User: The target is a PRC-barrel domain-containing protein from Archaea, and the binder is a 65-residue minibinder.
Target sequence: MSGKEAIPRSKLIGMQVYNPDGTYVGKIEDLAFIPGEKEILVKVRDRYGRSTDVEWDNLGGVGDIVILKEKVEVKPPPEKEKVICPTCGKPATYIQQYKRWYCYNCKKYL
Starting binder, the first baseline: QQQSQSPLESLQQVKQIHQKLVDMYERGADPEEIMRVIEEAMKEGWMAEWAQDFYNYFKELFKNQ

Backbone model:
């Protein structure tokens, strides 16, 4: 993509977004033209599957990727309740598919 | 000047057109006047892709009036 080409909507959707310091924010999944509002929001889906709104005016560099003018923090989800394996005392891992906690140290579901 | 337009400047133009349309709406422009501006913007191929967002925005506004 040369820096002298206009960006159609289809090109912007799916672009990767980075902060000025090079940290990854996510991919543009949609735009919000909210009735009654002058602001246009860019909906960016992060690696955790959450959508973060980025202001249109925060788009700083646009080419193969988008670089923001101001950093947007992408924090990991808060840790849900920590579940401890009663056998070994180490943290268990939640298995979403089965909605159960698994202890990889003991190789068993709790 | 069109040939010097960067990708970022093209996105700035999208916002400028949107803001112009919102300003027209707030000043009481008829729906036909607003739609004419949108239709004029559609004459450029890349801008035409944005036109659906403009139509959807004002379609919702006019439904609620």
């Amino acid at each position: 993509m040369s820096g002298k080409e206009a960006i159609p909507r289809s090109k912007l959707i799916g672009m990767q977004v980075y902060n000025p310091d090079g940290t990854y924010v996510g991919k543009i999944e949609d735009l919000a033209f909210i009735p009654g509002e002058k602001e246009i929001l860019v909906k960016v889906r992060d690696r955790y599957g959450r959508s973060t709104d980025v202001e249109w005016d925060n788009l700083g560099g646009v080419g193969d990727i988008v670089i923001l003018k101001e950093k947007v923090e992408v924090k990991p989800p808060p840790e849900k309740e920590k579940v401890i394996c009663p056998t070994c005392g180490k943290p268990a891992t939640y298995i979403q598919q089965y909605k159960r906690w698994y202890c990889y140290n003991c190789k068993k579901y709790l | 000047q069109q040939q010097s337009q960067s990708p970022l400047e093209s996105l700035q133009q999208v916002k400028q057109i949107h803001q112009k349309l919102v300003d027209m709406y707030e000043r009481g422009a008829d729906p036909e006047e607003i739609m004419r501006v949108i239709e004029e913007a559609m004459k450029e191929g890349w801008m035409a892709e944005w036109a659906q967002d403009f139509y959807n925005y004002f379609k919702e506004l006019f439904k609620n009036q």

Reply: The structures and the binding outcomes discussed here are all computational predictions; none of them has been measured.

User: Take the Gln5Gly/Trp50Asp mutant. Binder Gln5, in the N-terminal loop, only grazes target Gly3, Lys4 and Glu5. Binder Trp50, in helix 3, lies against target Pro8, Arg9, Leu12, Leu31 and Trp56, and its side chain hydrogen-bonds to the backbone of target Ile7. What's the likely effect?

Reply: Likely a large loss in binding, so the baseline stays. The model gives no dependable placement for this mutant, so its new contacts can't be read. Asp50 is small and charged where a large aromatic side chain sat among mostly nonpolar target residues, which probably hurts, though Gln5Gly came along too.

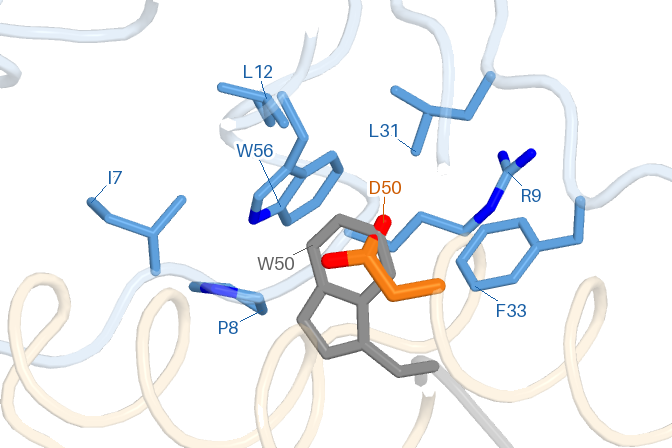
Trp50Asp laid onto the earlier design's pose, with the old side chain in gray, the new one in orange and target residues Ile7, Pro8, Arg9, Leu12, Leu31, Phe33 and Trp56 in blue. These views use one predicted model apiece and draw its polar contacts as dashes; the discussion ignores those that don't recur across predictions.

User: Now Pro7Tyr/Trp50Ile, on the same baseline. Binder Pro7, at the start of helix 1, touches target Gly3, Ile7 and Val62. Trp50 has the contacts just described. Describe the binding consequence.

Reply: Decline, and a large one by prediction. The baseline is unchanged. Again the pose is too uncertain to show what Tyr7 and Ile50 touch. Isoleucine is nonpolar but has neither an aromatic ring nor a side-chain hydrogen-bonding group, so it can't replace all that Trp50 offers. The swap at position 7 may share the blame.

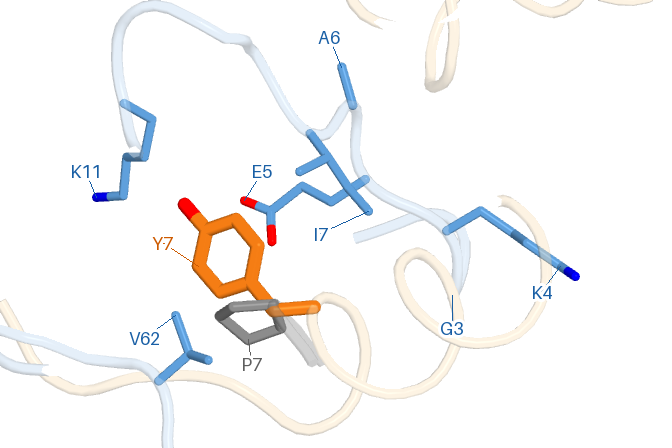
Pro7Tyr beside target residues Gly3, Lys4, Glu5, Ala6, Ile7, Lys11 and Val62.

User: Next, Trp50Glu/Glu60Leu/Leu61Tyr. The last two positions are near the end of helix 3: binder Glu60 makes only marginal contact with target Pro35, while Leu61 rests on it. Does this mutant compromise binding relative to the baseline?

Reply: Yes, it's predicted to compromise it badly, and it isn't carried forward. No reliable arrangement emerges for any of the three new side chains. Glu50 puts a negative charge in the mostly nonpolar setting that Trp50 occupied, a plausible cause. The trial can't separate that from the two swaps near the helix end.

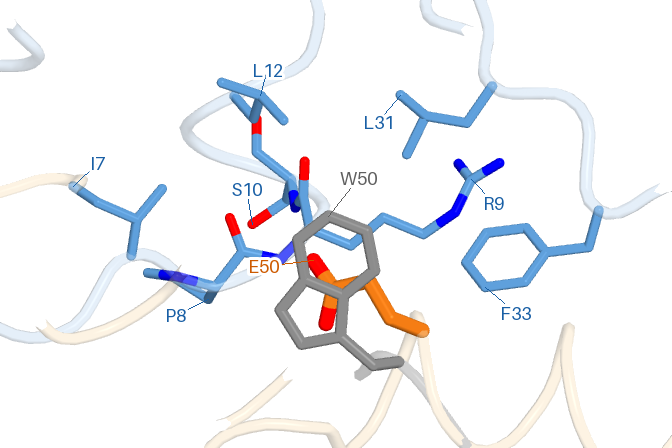
Trp50Glu laid onto the earlier design's pose, with target residues Ile7, Pro8, Arg9, Ser10, Leu12, Leu31 and Phe33.

User: What about two leucines in helix 1, Val14Leu/Glu26Leu? Binder Val14 packs against target Trp56, and Glu26 has slight contact with target Lys38. Will this mutant let the binder engage the target more strongly?

Reply: No, much less strongly, according to the predictions. The baseline holds. Yet Leu14 still meets target Trp56, and Leu26 now sits at the edge of target Gly36. Elsewhere, binder Gln5 gains a backbone-to-backbone hydrogen bond with target Ala6, Gln19 reaches target Lys38 and Val22 reaches target Glu37. These contacts don't explain so large a loss.

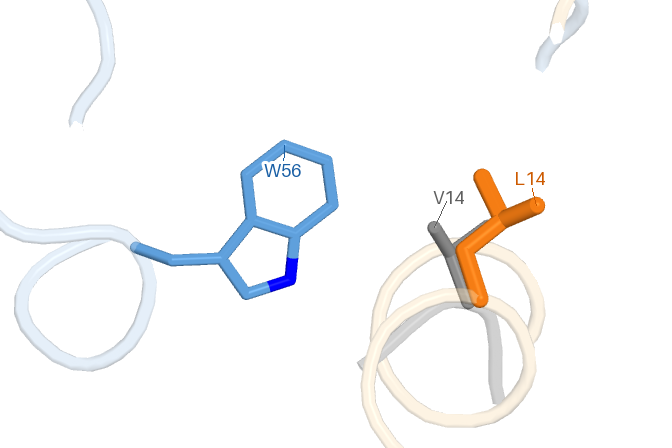
Val14Leu beside target residue Trp56.

User: Then Lys15Arg/Glu49Leu. In helix 1, binder Lys15 contacts target Trp56 and forms a salt bridge with target Asp57. In helix 3, binder Glu49 touches target Pro8 and Arg9, with side-chain hydrogen bonds to Ser10 and to the backbone of Arg9 and Ser10. Is this mutant an improvement over the baseline?

Reply: No, it's a large step backward in the predictions, and the baseline remains. The new contacts can't be trusted, because the model doesn't settle on a pose. Arginine preserves the positive charge at position 15, while leucine removes both charge and hydrogen-bonding ability at position 49. Which swap does the damage is unresolved.

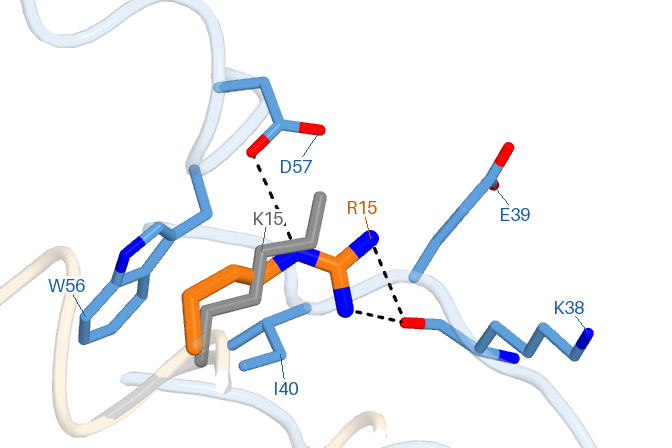
Lys15Arg beside target residues Lys38, Glu39, Ile40, Trp56 and Asp57.

User: Consider one swap, Tyr57His, in helix 3. Binder Tyr57 packs on target Phe33, Ile34 and Pro35, and its side chain hydrogen-bonds to the backbone of target Gly36 and Glu37. What's the likely effect?

Reply: Likely a gain in binding, so this mutant becomes the baseline. His57 stays against target Phe33 and Pro35 and hydrogen-bonds to the backbone of Ile34 and Gly36. Nearby, binder Gln19 now meets target Lys38, Val22 meets Glu37 and Leu61 meets Gly36. Histidine is a smaller aromatic that can still hydrogen-bond, which may let the surroundings fit more closely.

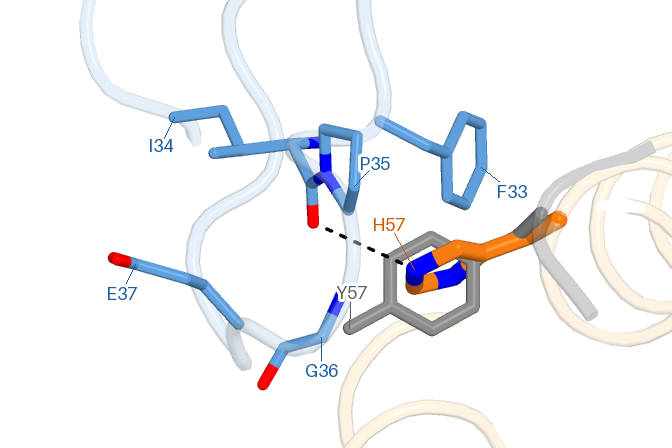
Tyr57His beside target residues Phe33, Ile34, Pro35, Gly36 and Glu37.

User: On that new baseline, try Leu8Met/His18Tyr, both in helix 1. Binder Leu8 touches target Gly60, and His18 packs on target Phe33, Lys38 and Ile40. Describe the binding consequence.

Reply: None, as far as the predictions can tell, so the baseline isn't replaced. Met8 spreads over target Leu59, Gly60, Gly61 and Val62. Tyr18 keeps all three of histidine's neighbors and adds a hydrogen bond to the backbone of Glu37. Against that, binder Leu11 loses target Leu12, Val22 loses Glu37, and His57 loses its hydrogen bond to the backbone of Ile34. These losses may offset the gains.

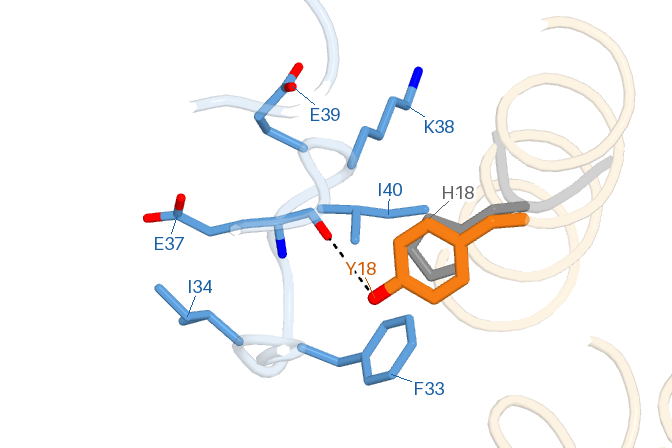
His18Tyr beside target residues Phe33, Ile34, Glu37, Lys38, Glu39 and Ile40.

User: Suppose His18Tyr is paired with Trp50Tyr instead, leaving Leu8 alone. Binder His18 and Trp50 start from the contacts already given. Does this mutant compromise binding relative to the baseline?

Reply: No, it's a predicted improvement, and it becomes the baseline. Tyr18 again gains the hydrogen bond to target Glu37's backbone. Tyr50 keeps target Pro8, Arg9, Leu31 and Trp56, gives up Leu12, and hydrogen-bonds to the backbone of both Ile7 and Arg9. Binder Lys15 also gains a salt bridge with target Glu39, though a few contacts from Leu11, Gln19 and Val22 go. Tyrosine's mix of ring and polar group seems to suit position 50, but the pair was tested together.

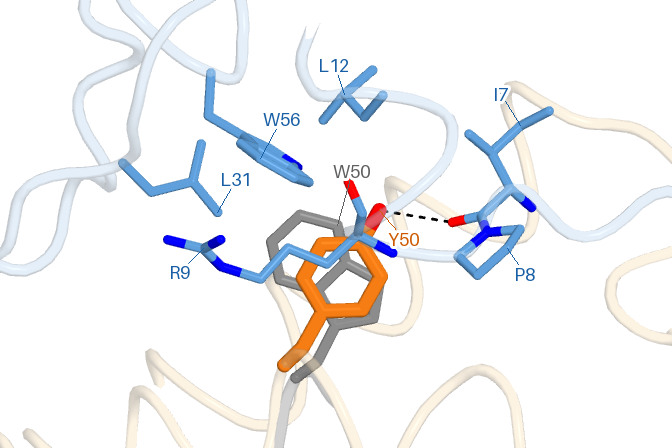
Trp50Tyr beside target residues Ile7, Pro8, Arg9, Leu12, Leu31 and Trp56.

User: Now Glu49Asp/Asp53Leu in helix 3. Binder Glu49 touches target Arg9 and hydrogen-bonds to Ser10 and to the backbone of Arg9 and Ser10. Binder Asp53 packs on target Arg9 and Phe33, with a salt bridge to Arg9. Will this mutant let the binder engage the target more strongly?

Reply: No, less strongly by prediction, and the baseline stays. Asp49 retains only its contact with target Arg9. Leu53 touches Arg9, Leu31 and Phe33 but, being uncharged, can't form the salt bridge. Binder Trp46 also loses target Pro8. The missing charge pairing is a likely contributor, though the shorter Asp49 could matter as well.

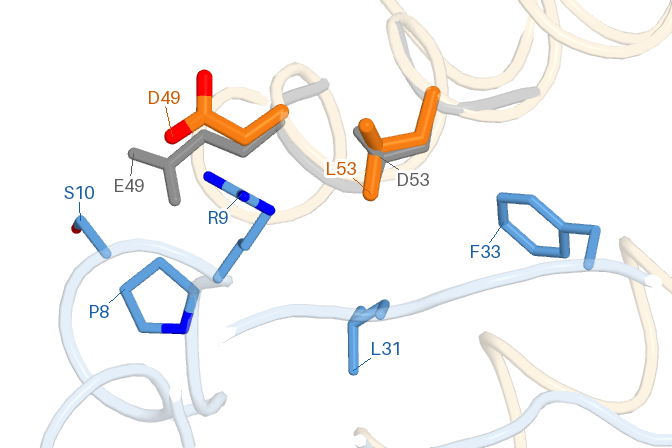
Glu49Asp and Asp53Leu beside target residues Pro8, Arg9, Ser10, Leu31 and Phe33.

User: Next is Ser4Pro/Leu8Met/Gln19Val. Binder Ser4, in the N-terminal loop, has no steady target contact; Leu8 touches target Gly60; and Gln19, in helix 1, only skims target Lys38. Is this mutant an improvement over the baseline?

Reply: Yes, a predicted improvement, and the new baseline. Pro4 now meets target Ala6, Met8 covers Leu59, Gly60, Gly61 and Val62, and Val19 rests on Lys38. Binder Lys15 also reaches target Ile40. More nonpolar contact probably helps, but nothing here shows which of the three swaps matters most.

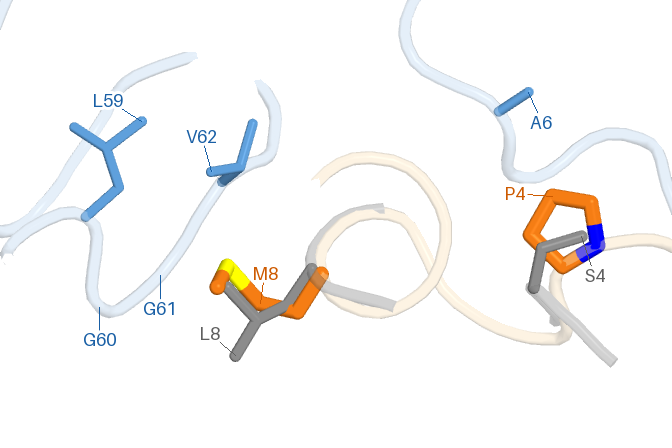
Ser4Pro and Leu8Met beside target residues Ala6, Leu59, Gly60, Gly61 and Val62.

User: How about another proline in the same loop, Ser6Pro? Binder Ser6 makes only fringe contact with target Glu5. What's the likely effect?

Reply: Likely a loss in binding, so the baseline is kept. Pro6 itself has the same faint contact with target Glu5. The changes are around it: binder Pro4 loses target Ala6, Pro7 loses Val62 and Glu49 loses its packing on Ser10, while Tyr50 gains Ile7. Proline's rigidity may disturb how this segment settles on the target.

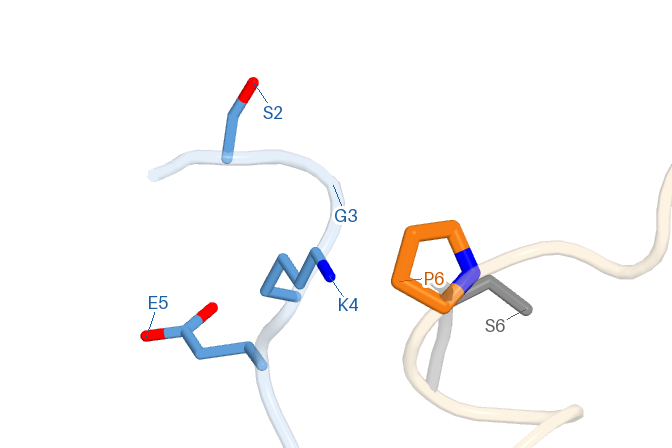
Ser6Pro beside target residues Ser2, Gly3, Lys4 and Glu5.

User: Return to helix 1 with Val14Tyr. Binder Val14 still packs on target Trp56. Describe the binding consequence.

Reply: Decline, in the predictions, and the swap is dropped. Tyr14 actually touches more of the target: Leu31, Ile40 and Trp56. But binder Tyr50 loses both its contact with Trp56 and its hydrogen bond to Arg9's backbone, and Met8 loses Gly60. The bulkier side chain may be crowding its neighbors.

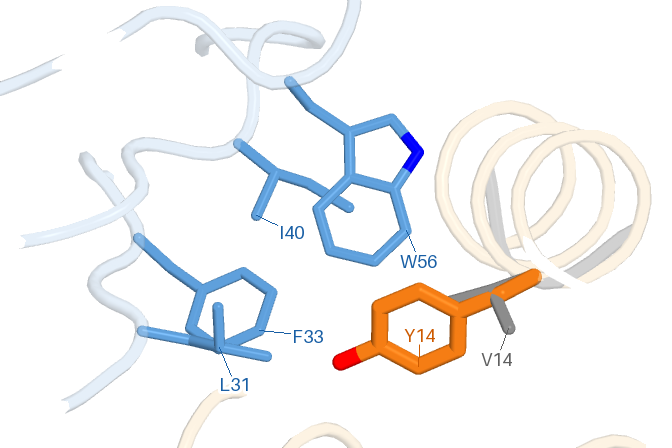
Val14Tyr beside target residues Leu31, Phe33, Ile40 and Trp56.

User: What if position 18 goes back, with Tyr18His alone? Binder Tyr18 packs on target Phe33, Lys38 and Ile40 and hydrogen-bonds to the backbone of Glu37. Does it compromise binding relative to the baseline?

Reply: No, it's predicted to match it, and the baseline stays as it is. His18 keeps the same three neighbors and hydrogen-bonds to the backbone of target Lys38 instead. Binder His57 gains hydrogen bonds to the backbone of Ile34 and Gly36, while Lys15 loses its salt bridge with Glu39 and Met8 loses Gly60. Either aromatic, each able to hydrogen-bond, appears to serve here.

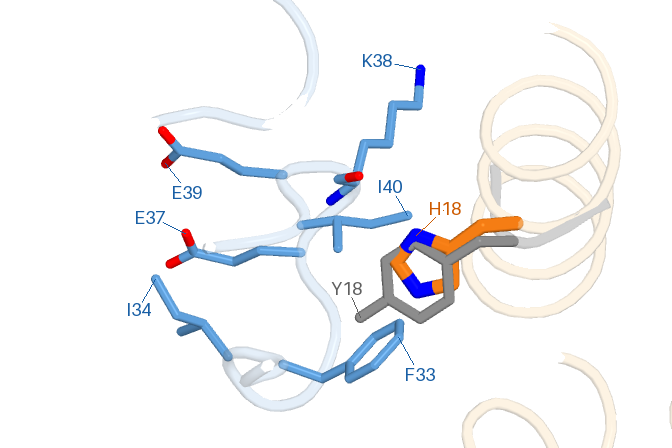
Tyr18His beside target residues Phe33, Ile34, Glu37, Lys38, Glu39 and Ile40.

User: Consider Gln5Ile/Leu11Ser. Binder Gln5 has slight contact with target Glu5. In helix 1, Leu11 packs on target Trp56, Leu59 and Val62, and its backbone hydrogen-bonds to Trp56. Will this mutant let the binder engage the target more strongly?

Reply: No, less strongly, the predictions suggest, and the baseline holds. Ile5 does gain packing and a backbone-to-backbone hydrogen bond with target Ala6. Ser11 keeps the backbone hydrogen bond and some contact with Trp56 but loses Leu59 and Val62. Binder Pro4 and Met8 also lose contacts, with Ala6 and Val62 respectively. Swapping a nonpolar side chain for a small polar one is the likelier problem, though it wasn't tested alone.

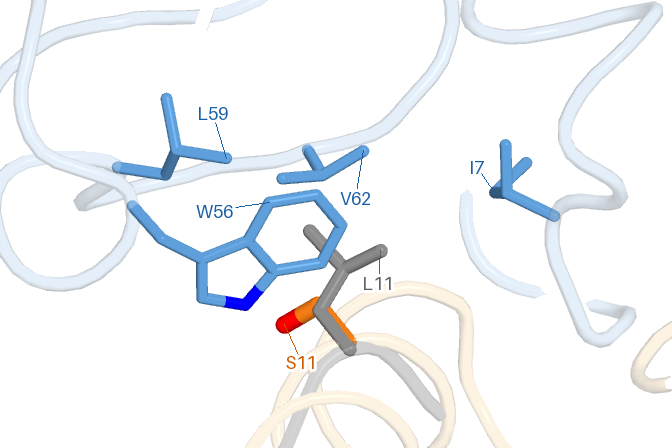
Leu11Ser beside target residues Ile7, Trp56, Leu59 and Val62.

User: Now Gln3Glu/Asp23Gln. Binder Gln3, in the N-terminal loop, just reaches target Gly3, and Asp23, in helix 1, forms a salt bridge with target Lys38. Is this mutant an improvement over the baseline?

Reply: No, it's predicted to be on par, so it isn't carried forward. Glu3 gains a hydrogen bond to the backbone of target Gly3. Gln23 still packs on Lys38 but, being neutral, gives up the salt bridge. A small gain may be hiding a small loss, or neither swap may matter much.

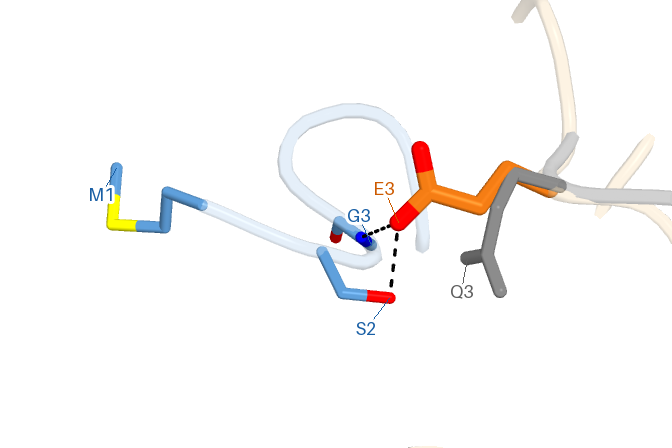
Gln3Glu beside target residues Met1, Ser2 and Gly3.

User: Try Asp23Gln/Asp53Trp/Phe54Trp. Binder Asp23 and Asp53 have salt bridges with target Lys38 and Arg9, respectively; Asp53 also packs on Arg9 and Phe33, and Phe54 packs on Phe33. What's the likely effect?

Reply: Likely a large loss in binding, leaving the baseline in place. Trp53 touches plenty: target Arg9, Leu31, Ala32, Phe33 and Ile40. Trp54 stays on Phe33, and Gln23 barely meets Lys38. Binder Glu49 loses Arg9 and Tyr50 loses Leu31. Losing the charge pairing with Arg9, and adding bulk beside these neighbors, may outweigh the extra contact, but the swaps aren't separated.

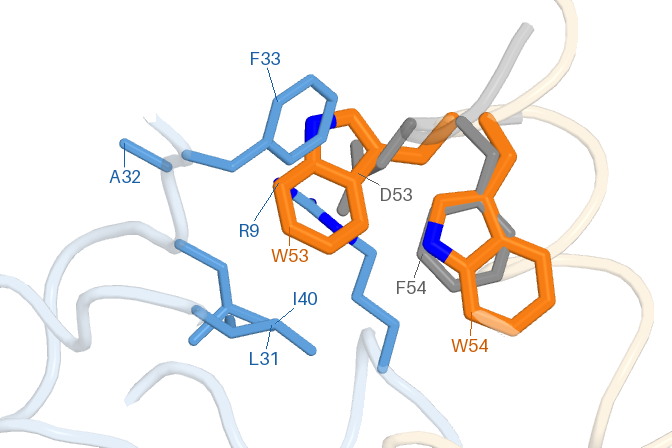
Asp53Trp and Phe54Trp beside target residues Arg9, Leu31, Ala32, Phe33 and Ile40.

User: What about Glu49Tyr alone? Binder Glu49 packs on target Arg9 and Ser10 and hydrogen-bonds to Ser10 and to the backbone of both residues. Describe the binding consequence.

Reply: None, by prediction, so the baseline isn't replaced. Tyr49 keeps only the packing on target Arg9. Binder Tyr50 gains Leu12 but loses its hydrogen bond to Arg9's backbone. Glutamate's hydrogen bonds therefore don't look essential here; the contacts alone don't show what makes up for them.

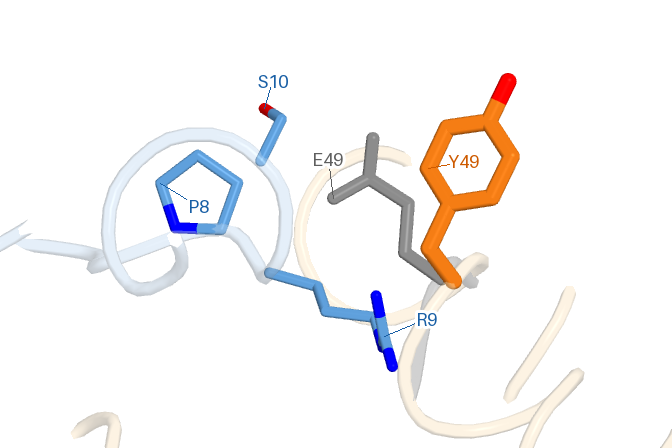
Glu49Tyr beside target residues Pro8, Arg9 and Ser10.

User: And Asp23Glu/His57Lys? Binder Asp23 has its salt bridge with target Lys38, and His57 packs on target Phe33 and Pro35. Does this mutant compromise binding relative to the baseline?

Reply: Yes, it's predicted to compromise it, and the baseline stays. Glu23 keeps the salt bridge and packs on Lys38 too. Lys57 holds on to target Phe33, adding a hydrogen bond to its backbone, but loses Pro35. Binder Val22 gains Glu37. The loss of an aromatic ring at position 57 is the likelier cause, though not an isolated one.

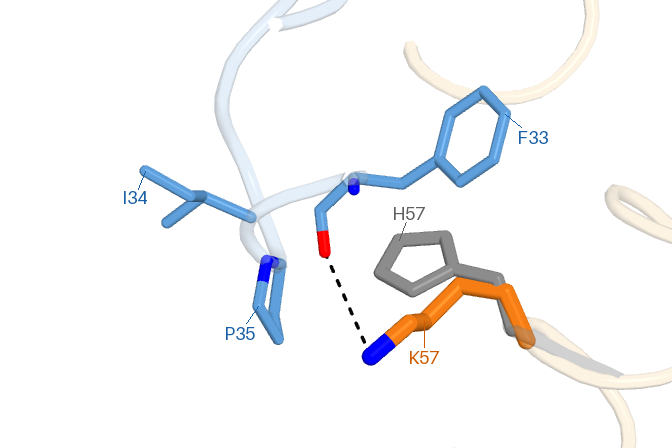
His57Lys beside target residues Phe33, Ile34 and Pro35.

User: Which design does that leave as the overall best?

Reply: The one carrying Ser4Pro, Leu8Met, His18Tyr, Gln19Val, Trp50Tyr and Tyr57His. It is predicted to bind far better than the starting design, with a confidently modelled interface.
Final binder sequence: QQQPQSPMESLQQVKQIYVKLVDMYERGADPEEIMRVIEEAMKEGWMAEYAQDFYNHFKELFKNQ

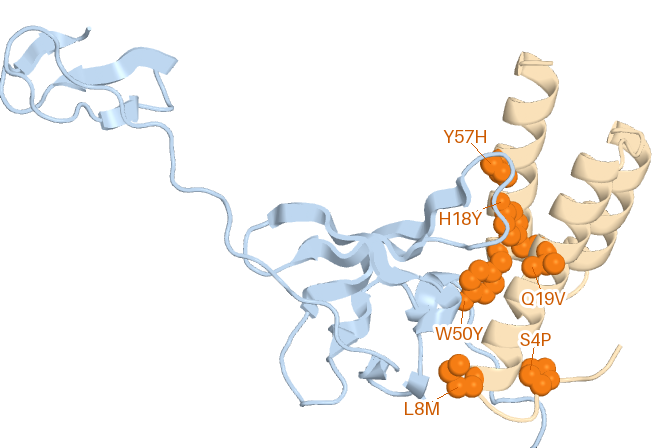
The whole final complex, with the target in pale blue, the binder in pale orange and the side chains that differ from the start as orange spheres.

User: So what does this target want from a binder?

Reply: The predictions favor two binder helices, 1 and 3, that combine nonpolar packing with a few well-placed polar groups. Position 50 wants an aromatic that can also hydrogen-bond: tyrosine or tryptophan, with tyrosine in the better design. Every mutant with aspartate, glutamate or isoleucine there fared far worse, always alongside other swaps. Position 57 favors histidine over tyrosine, and lysine came with a loss. Position 18 accepts either histidine or tyrosine.

Around target Trp56, Leu59 and Val62, keep nonpolar side chains at positions 8, 11 and 14. Valine suits position 14; tyrosine alone was worse, and leucine was far worse in a pair. Proline and valine at positions 4 and 19 belong to a favorable trio, but their separate shares are unknown.

For charge, keep aspartate at position 53 facing target Arg9, since both mutants lacking it lost ground, though other swaps came with each. Lysine at 15 can pair with target Glu39 and Asp57. The salt bridge from position 23 to target Lys38 looks less critical, and position 49 tolerates tyrosine as well as glutamate.

Avoid a proline at position 6, and don't judge a swap by contact count alone: Tyr14 and Trp53 both touched more of the target in mutants predicted to bind less well.